Substitutions in a minibinder against a DUF3168 domain-containing protein

The target was a DUF3168 domain-containing protein from Actinomycetes.

Target sequence: MTESAARAQLLQHLTETLRNLPAGSALVRLHPDLPKAAFNAGATVRFEHDLADVDETIVPARFNIAYWVSGLSPADSDRNFDLLLEAWRDSGWRTNATRDAGPRAGYADTIDGFHLALQQSVQGYLSLHGSTPRFWPGPDEGSPLPDRIDHPA

Starting binder sequence: DRWKIDVKFKSDRGPYFIDIQKDGDIVTVSIDDEPYRFRQEEVGPDPDVLRFTVDGDTYIARRQ

All structures and changes in binding were computed, and none was measured.

Step 1 was p.Arg2Asn. In the binder's N-terminal loop, Arg2 rested on target Ala41 and formed a salt bridge with target Glu141, but also lay near the like charge of target Arg7. The prediction showed no real change from the starting design, which remained the incumbent. Asn2 kept only the Ala41 contact. Losing an attraction and a repulsion together may have left the balance even.

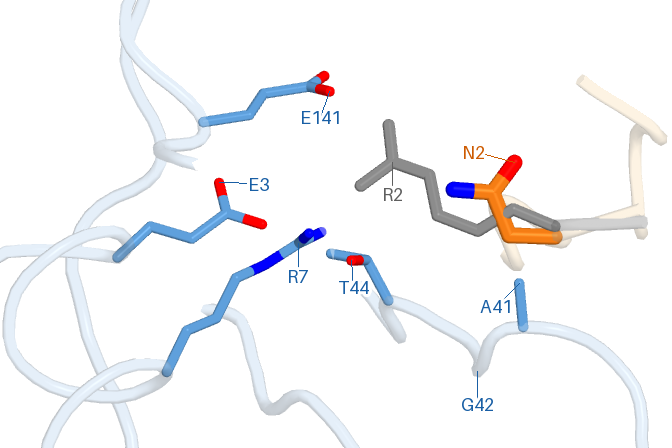
Close-up of p.Arg2Asn, with the old side chain gray, the new one orange and target residues, including Arg7, Ala41 and Glu141, blue. Here and below, any dashes link polar atoms that lie close in one sampled model; the text goes by what most predictions agree on, which may be fewer bonds.

Step 2, p.Arg2Leu, put a hydrophobic side chain in place of the same arginine, near target Arg7, Ala41 and Glu141. Introducing it was predicted to leave binding about as it was, and it was not kept. Leu2 lay against target Gly42, while binder Phe17 traded target Asn64 for Leu116. The added nonpolar surface apparently found little to gain here.

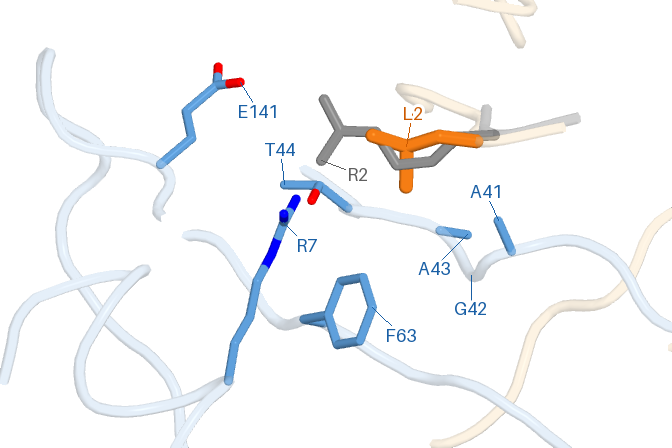
Close-up of p.Arg2Leu with target Arg7, Ala41, Gly42 and Glu141.

Step 3, p.Arg2Ser, tried a small polar residue for the arginine that paired with target Glu141. It outperformed the incumbent in the prediction and took its place. Ser2 still touched target Ala41. Binder Trp3 gained contact with target Ala43, and binder Asp1 exchanged its backbone hydrogen bond to Ala41 for a salt bridge with target Arg29. Farther off, binder Phe17 again traded target Asn64 for Leu116, and binder Asp19 lost a hydrogen bond to target Asn40. Since asparagine and leucine had also removed the charge, serine's smaller size was the likelier cause, perhaps letting the neighboring strand settle.

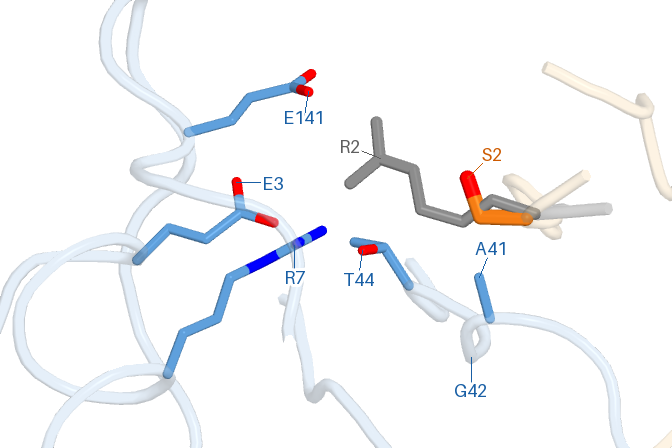
Close-up of p.Arg2Ser with target Arg7, Ala41 and Glu141.

Step 4 was p.Tyr16Asn, in a binder loop where the tyrosine leaned on target Arg62 and His115 and its backbone hydrogen-bonded to target Ser131. The predicted call was no appreciable effect on binding, so Tyr16 stayed. Asn16 preserved the His115 and Ser131 contacts and hydrogen-bonded to Arg62. That polar contact may have made up for the missing ring.

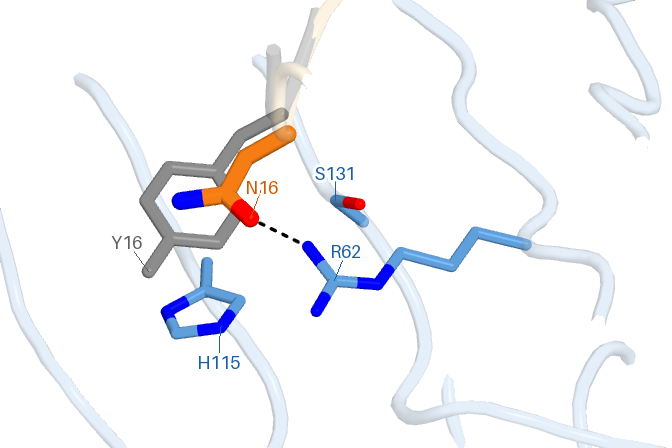
Close-up of p.Tyr16Asn with target Arg62, His115 and Ser131.

Step 5 was p.Asp33Leu, in another binder loop. Asp33 formed a salt bridge with target Arg99 and sat against target Gln119. The computed consequence for complex formation was a gain, and the variant became the incumbent. Leu33 gave up the salt bridge but nestled against target Tyr107, Gln119 and His129, with a hydrogen bond from its backbone to Gln119. Elsewhere, binder Gln21 gained a hydrogen bond to the backbone of target Ala37, and binder Trp3 lost contact with target Ala43. Covering the aromatic patch with a larger, uncharged side chain was probably worth more than the ion pair.

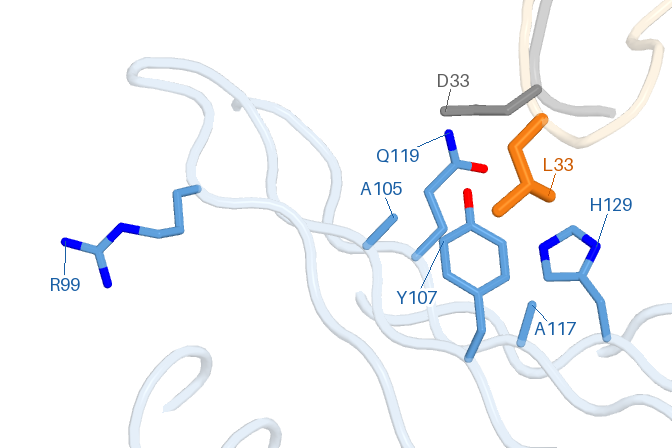
Close-up of p.Asp33Leu with target Arg99, Tyr107, Gln119 and His129.

Step 6, p.Lys4Val, lay in the binder's first strand, where Lys4 made a salt bridge with target Glu141. Modelled binding was essentially unchanged from the incumbent, which kept its lysine. Val4 touched target Arg46 instead. Either the salt bridge contributed little, or the new packing and valine's preference for strands compensated.

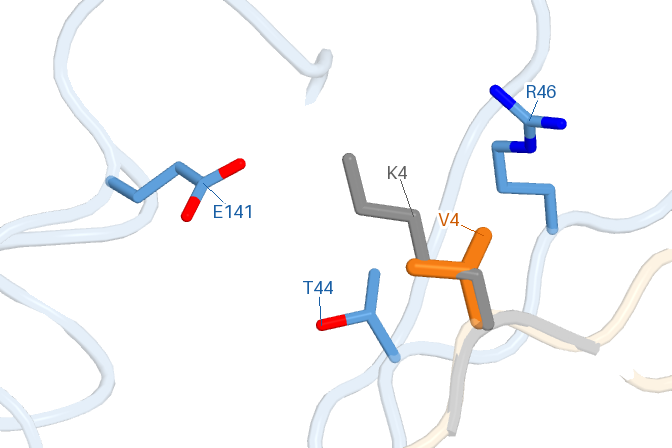
Close-up of p.Lys4Val with target Thr44, Arg46 and Glu141.

Step 7, p.Leu33Met, replaced the binder leucine that covered target Tyr107, Gln119 and His129. The substitution was predicted to leave binding intact without raising it, and Leu33 was retained. Met33 covered the same residues but lacked the backbone hydrogen bond to Gln119. This suggested that occupying the patch mattered more than that bond or the exact side-chain shape.

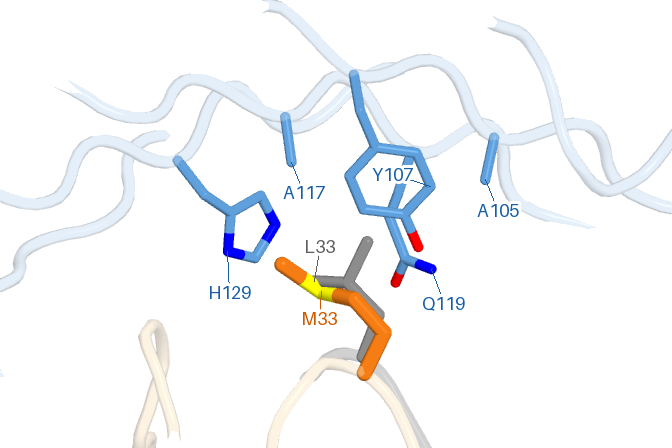
Close-up of p.Leu33Met with target Tyr107, Gln119 and His129.

Step 8 was p.Asp1Leu, at the binder's N-terminus. In the incumbent's model, Asp1 met the target through a backbone-to-backbone hydrogen bond with Ala41. The variant matched the incumbent in predicted binding and was set aside. Leu1 made the same bond, which needed no particular side chain.

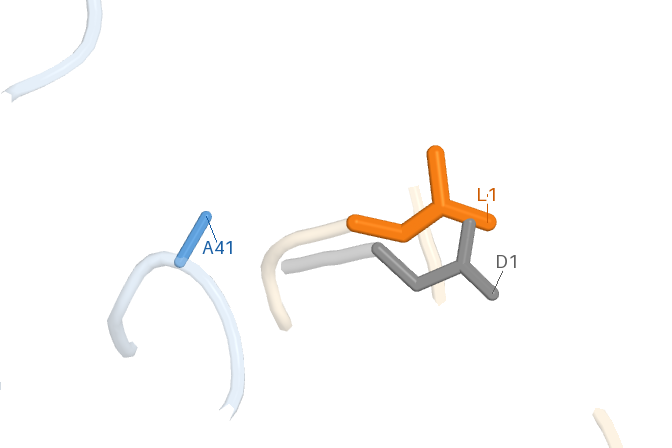
Close-up of p.Asp1Leu with target Ala41.

Step 9 was p.Phe17Met. From its binder loop, Phe17 spread across the target's sheet, touching Tyr107, His115, Leu116, Ala117, His129, Gly130 and Ser131. The prediction called binding about the same, and Phe17 stayed. Met17 reached most of that surface, exchanging Tyr107 for target Asn64, and binder Phe9 gained a main-chain hydrogen bond with target Asp50. A flexible hydrophobic side chain seemed able to stand in for the ring.

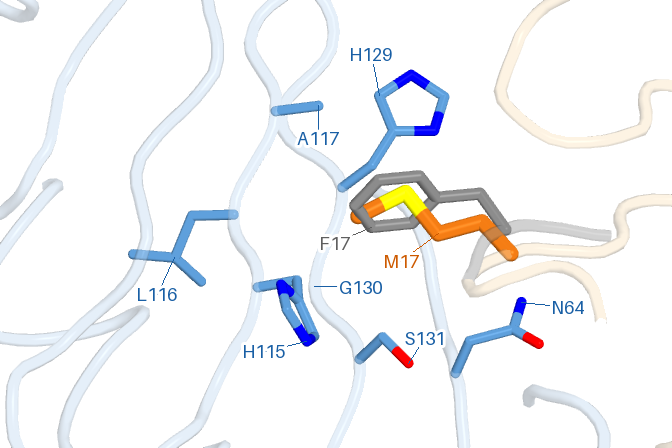
Close-up of p.Phe17Met with target Asn64, His115, Ala117, His129 and Ser131.

Step 10, p.Asp1Ile, returned to the binder's first residue and its backbone link to target Ala41. It made no clear difference to computed complex formation, and Asp1 remained. Ile1 held the link, and binder Lys8 picked up contacts with target Asp50 and Leu51 to no evident benefit. As with leucine, the side chain at this terminus appeared to matter little.

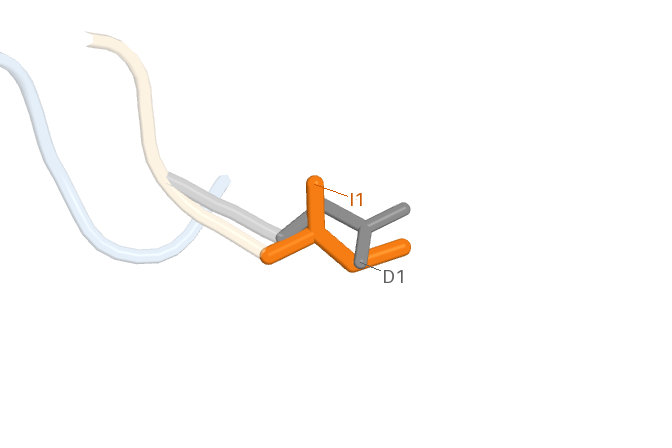
Close-up of p.Asp1Ile, with no target residue near enough to be drawn.

Step 11, p.Asp23Arg, reversed a charge in the binder's second strand, where Asp23 only grazed target Lys36. The prediction put it level with the incumbent, and it was not carried forward. Arg23 lay along Lys36 and hydrogen-bonded to its backbone, while binder Trp3 regained target Ala43. The cost of ordering a long side chain beside another positive residue may have offset these contacts.

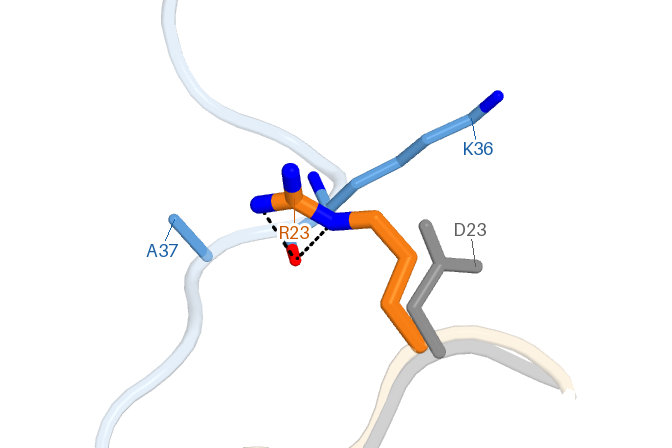
Close-up of p.Asp23Arg with target Lys36 and Ala37.

Step 12, p.Leu33His, placed a polar ring where the binder leucine met target Tyr107, Gln119 and His129. Introducing it left predicted binding much the same, so the incumbent stood. His33 lost Tyr107 and the backbone bond to Gln119, but still touched Gln119 and His129 and hydrogen-bonded to the latter. Leucine, methionine and histidine all reached His129 and lacked aspartate's negative charge, which may explain their similar standing better than hydrophobicity alone.

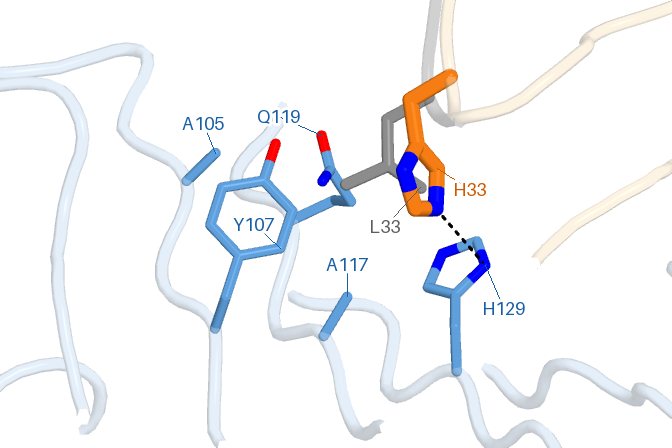
Close-up of p.Leu33His with target Tyr107, Gln119 and His129.

Step 13 was p.Phe9Pro, in the loop just after the binder's first strand, where Phe9 rested against target Phe47 and His49. The variant outranked the incumbent in predicted binding and replaced it. Pro9 made only glancing contact with target Phe47, Glu48 and His49, so the contacts did not explain the gain. Proline restricts the backbone and may have steadied the loop in a shape suited to the target.

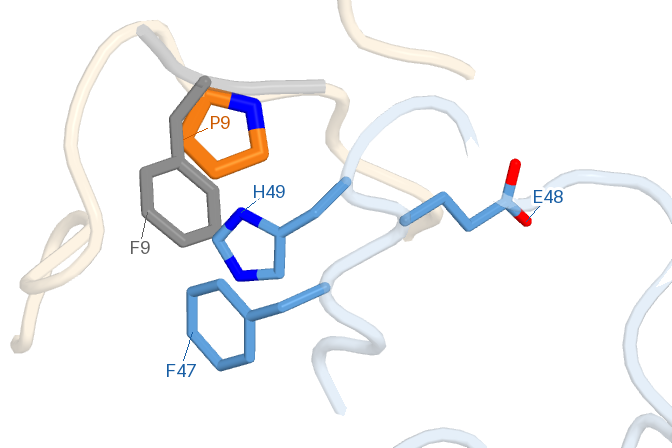
Close-up of p.Phe9Pro with target Phe47, Glu48 and His49.

Step 14, p.Tyr16Leu, revisited the binder tyrosine that lay on target Arg62 and His115 and bonded through its backbone to target Ser131. The predicted effect on binding was negligible, and Tyr16 was kept. Leu16 reproduced those contacts, although binder Pro15 lost its backbone hydrogen bond to target Arg62. Together with the asparagine variant, this implied that the aromatic ring was dispensable.

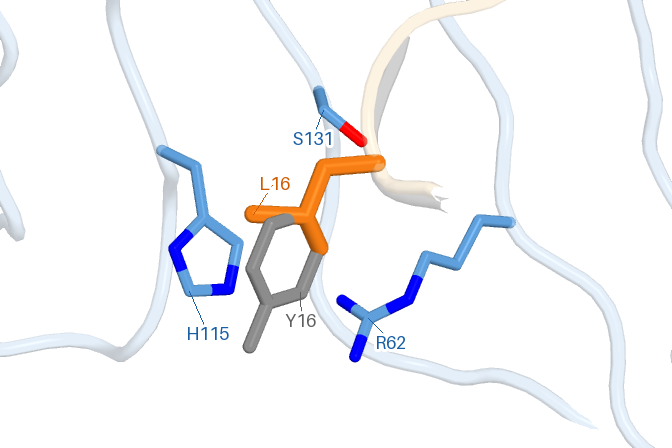
Close-up of p.Tyr16Leu with target Arg62, His115 and Ser131.

Step 15 was p.Val7Leu, in the binder's first strand. Val7 paired its backbone with those of target Arg46 and Glu48 and touched target Phe47. Modelled complex formation showed little difference, and valine stayed. Leu7 maintained these contacts and also reached target Val45, while binder Pro15 lost touch with Phe47. The extra bulk may simply have redistributed the packing.

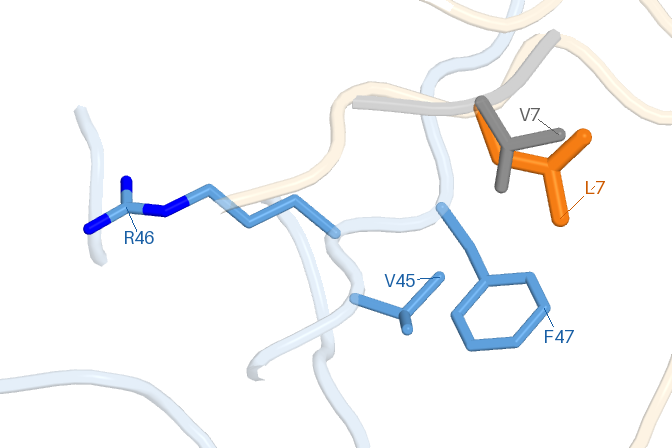
Close-up of p.Val7Leu with target Val45, Arg46 and Phe47.

Step 16, p.Ser11Asp, added a negative charge at a binder loop position that just brushed target His49. It roughly tied with the incumbent in the prediction and was not adopted. Asp11 was no more engaged than serine, and the backbones of binder Arg13 and Pro15 lost hydrogen bonds to target Arg134 and Arg62, respectively. Neither this side chain nor those bonds seemed decisive.

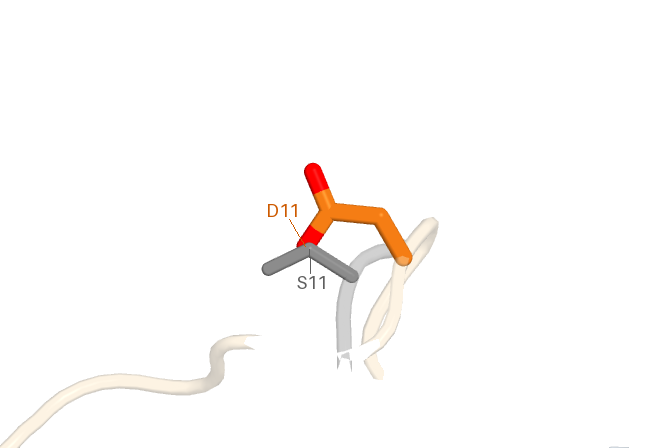
Close-up of p.Ser11Asp, with no target residue near enough to be drawn.

The best design overall was the incumbent from step 13, carrying p.Arg2Ser, p.Phe9Pro and p.Asp33Leu. Its predicted binding was far better than that of the starting design, and its interface was modelled with confidence.

Final binder sequence: DSWKIDVKPKSDRGPYFIDIQKDGDIVTVSIDLEPYRFRQEEVGPDPDVLRFTVDGDTYIARRQ

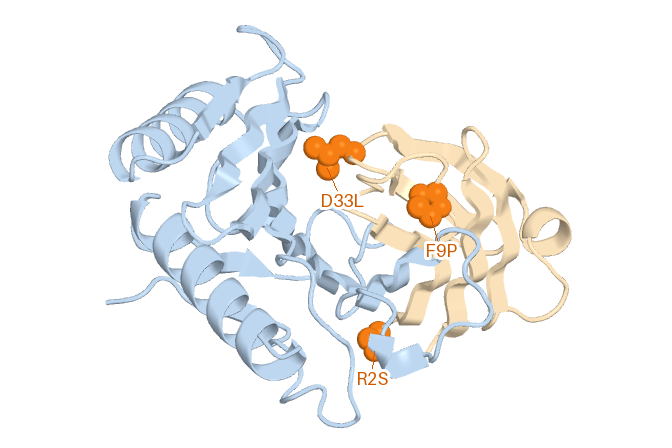
The final complex, with the target pale blue, the binder pale orange and the side chains that differ from the start as orange spheres.

Taken together, the predictions favored a binder whose first strand pairs with the target's backbone from Gly42 to Glu48, through Trp3, Ile5 and Val7, and lays hydrophobic side chains over target Ala43, Val45 and Phe47. A second stretch of the binder, from Asp12 to Ile20, supplied backbone hydrogen bonds to target Arg134, Arg62, Ser131, Asn64 and Asn40. Within it, position 17 covered the surface around target His115, Ala117 and His129 with a sizeable hydrophobic residue, phenylalanine or methionine. Most of these binder positions were never varied, so their importance was inferred from the modelled contacts.

Among the side chains compared, the predictions favored a small serine at binder position 2, proline at 9, and leucine, methionine or histidine at 33, reaching target Gln119 and His129. Binder positions 1, 4, 7, 11, 16 and 23 tolerated the substitutions tried, and added contacts there brought no predicted benefit. The choices to avoid, on these predictions, were the larger arginine, asparagine or leucine at 2, phenylalanine at 9 despite its closer packing, and aspartate at 33 despite its salt bridge.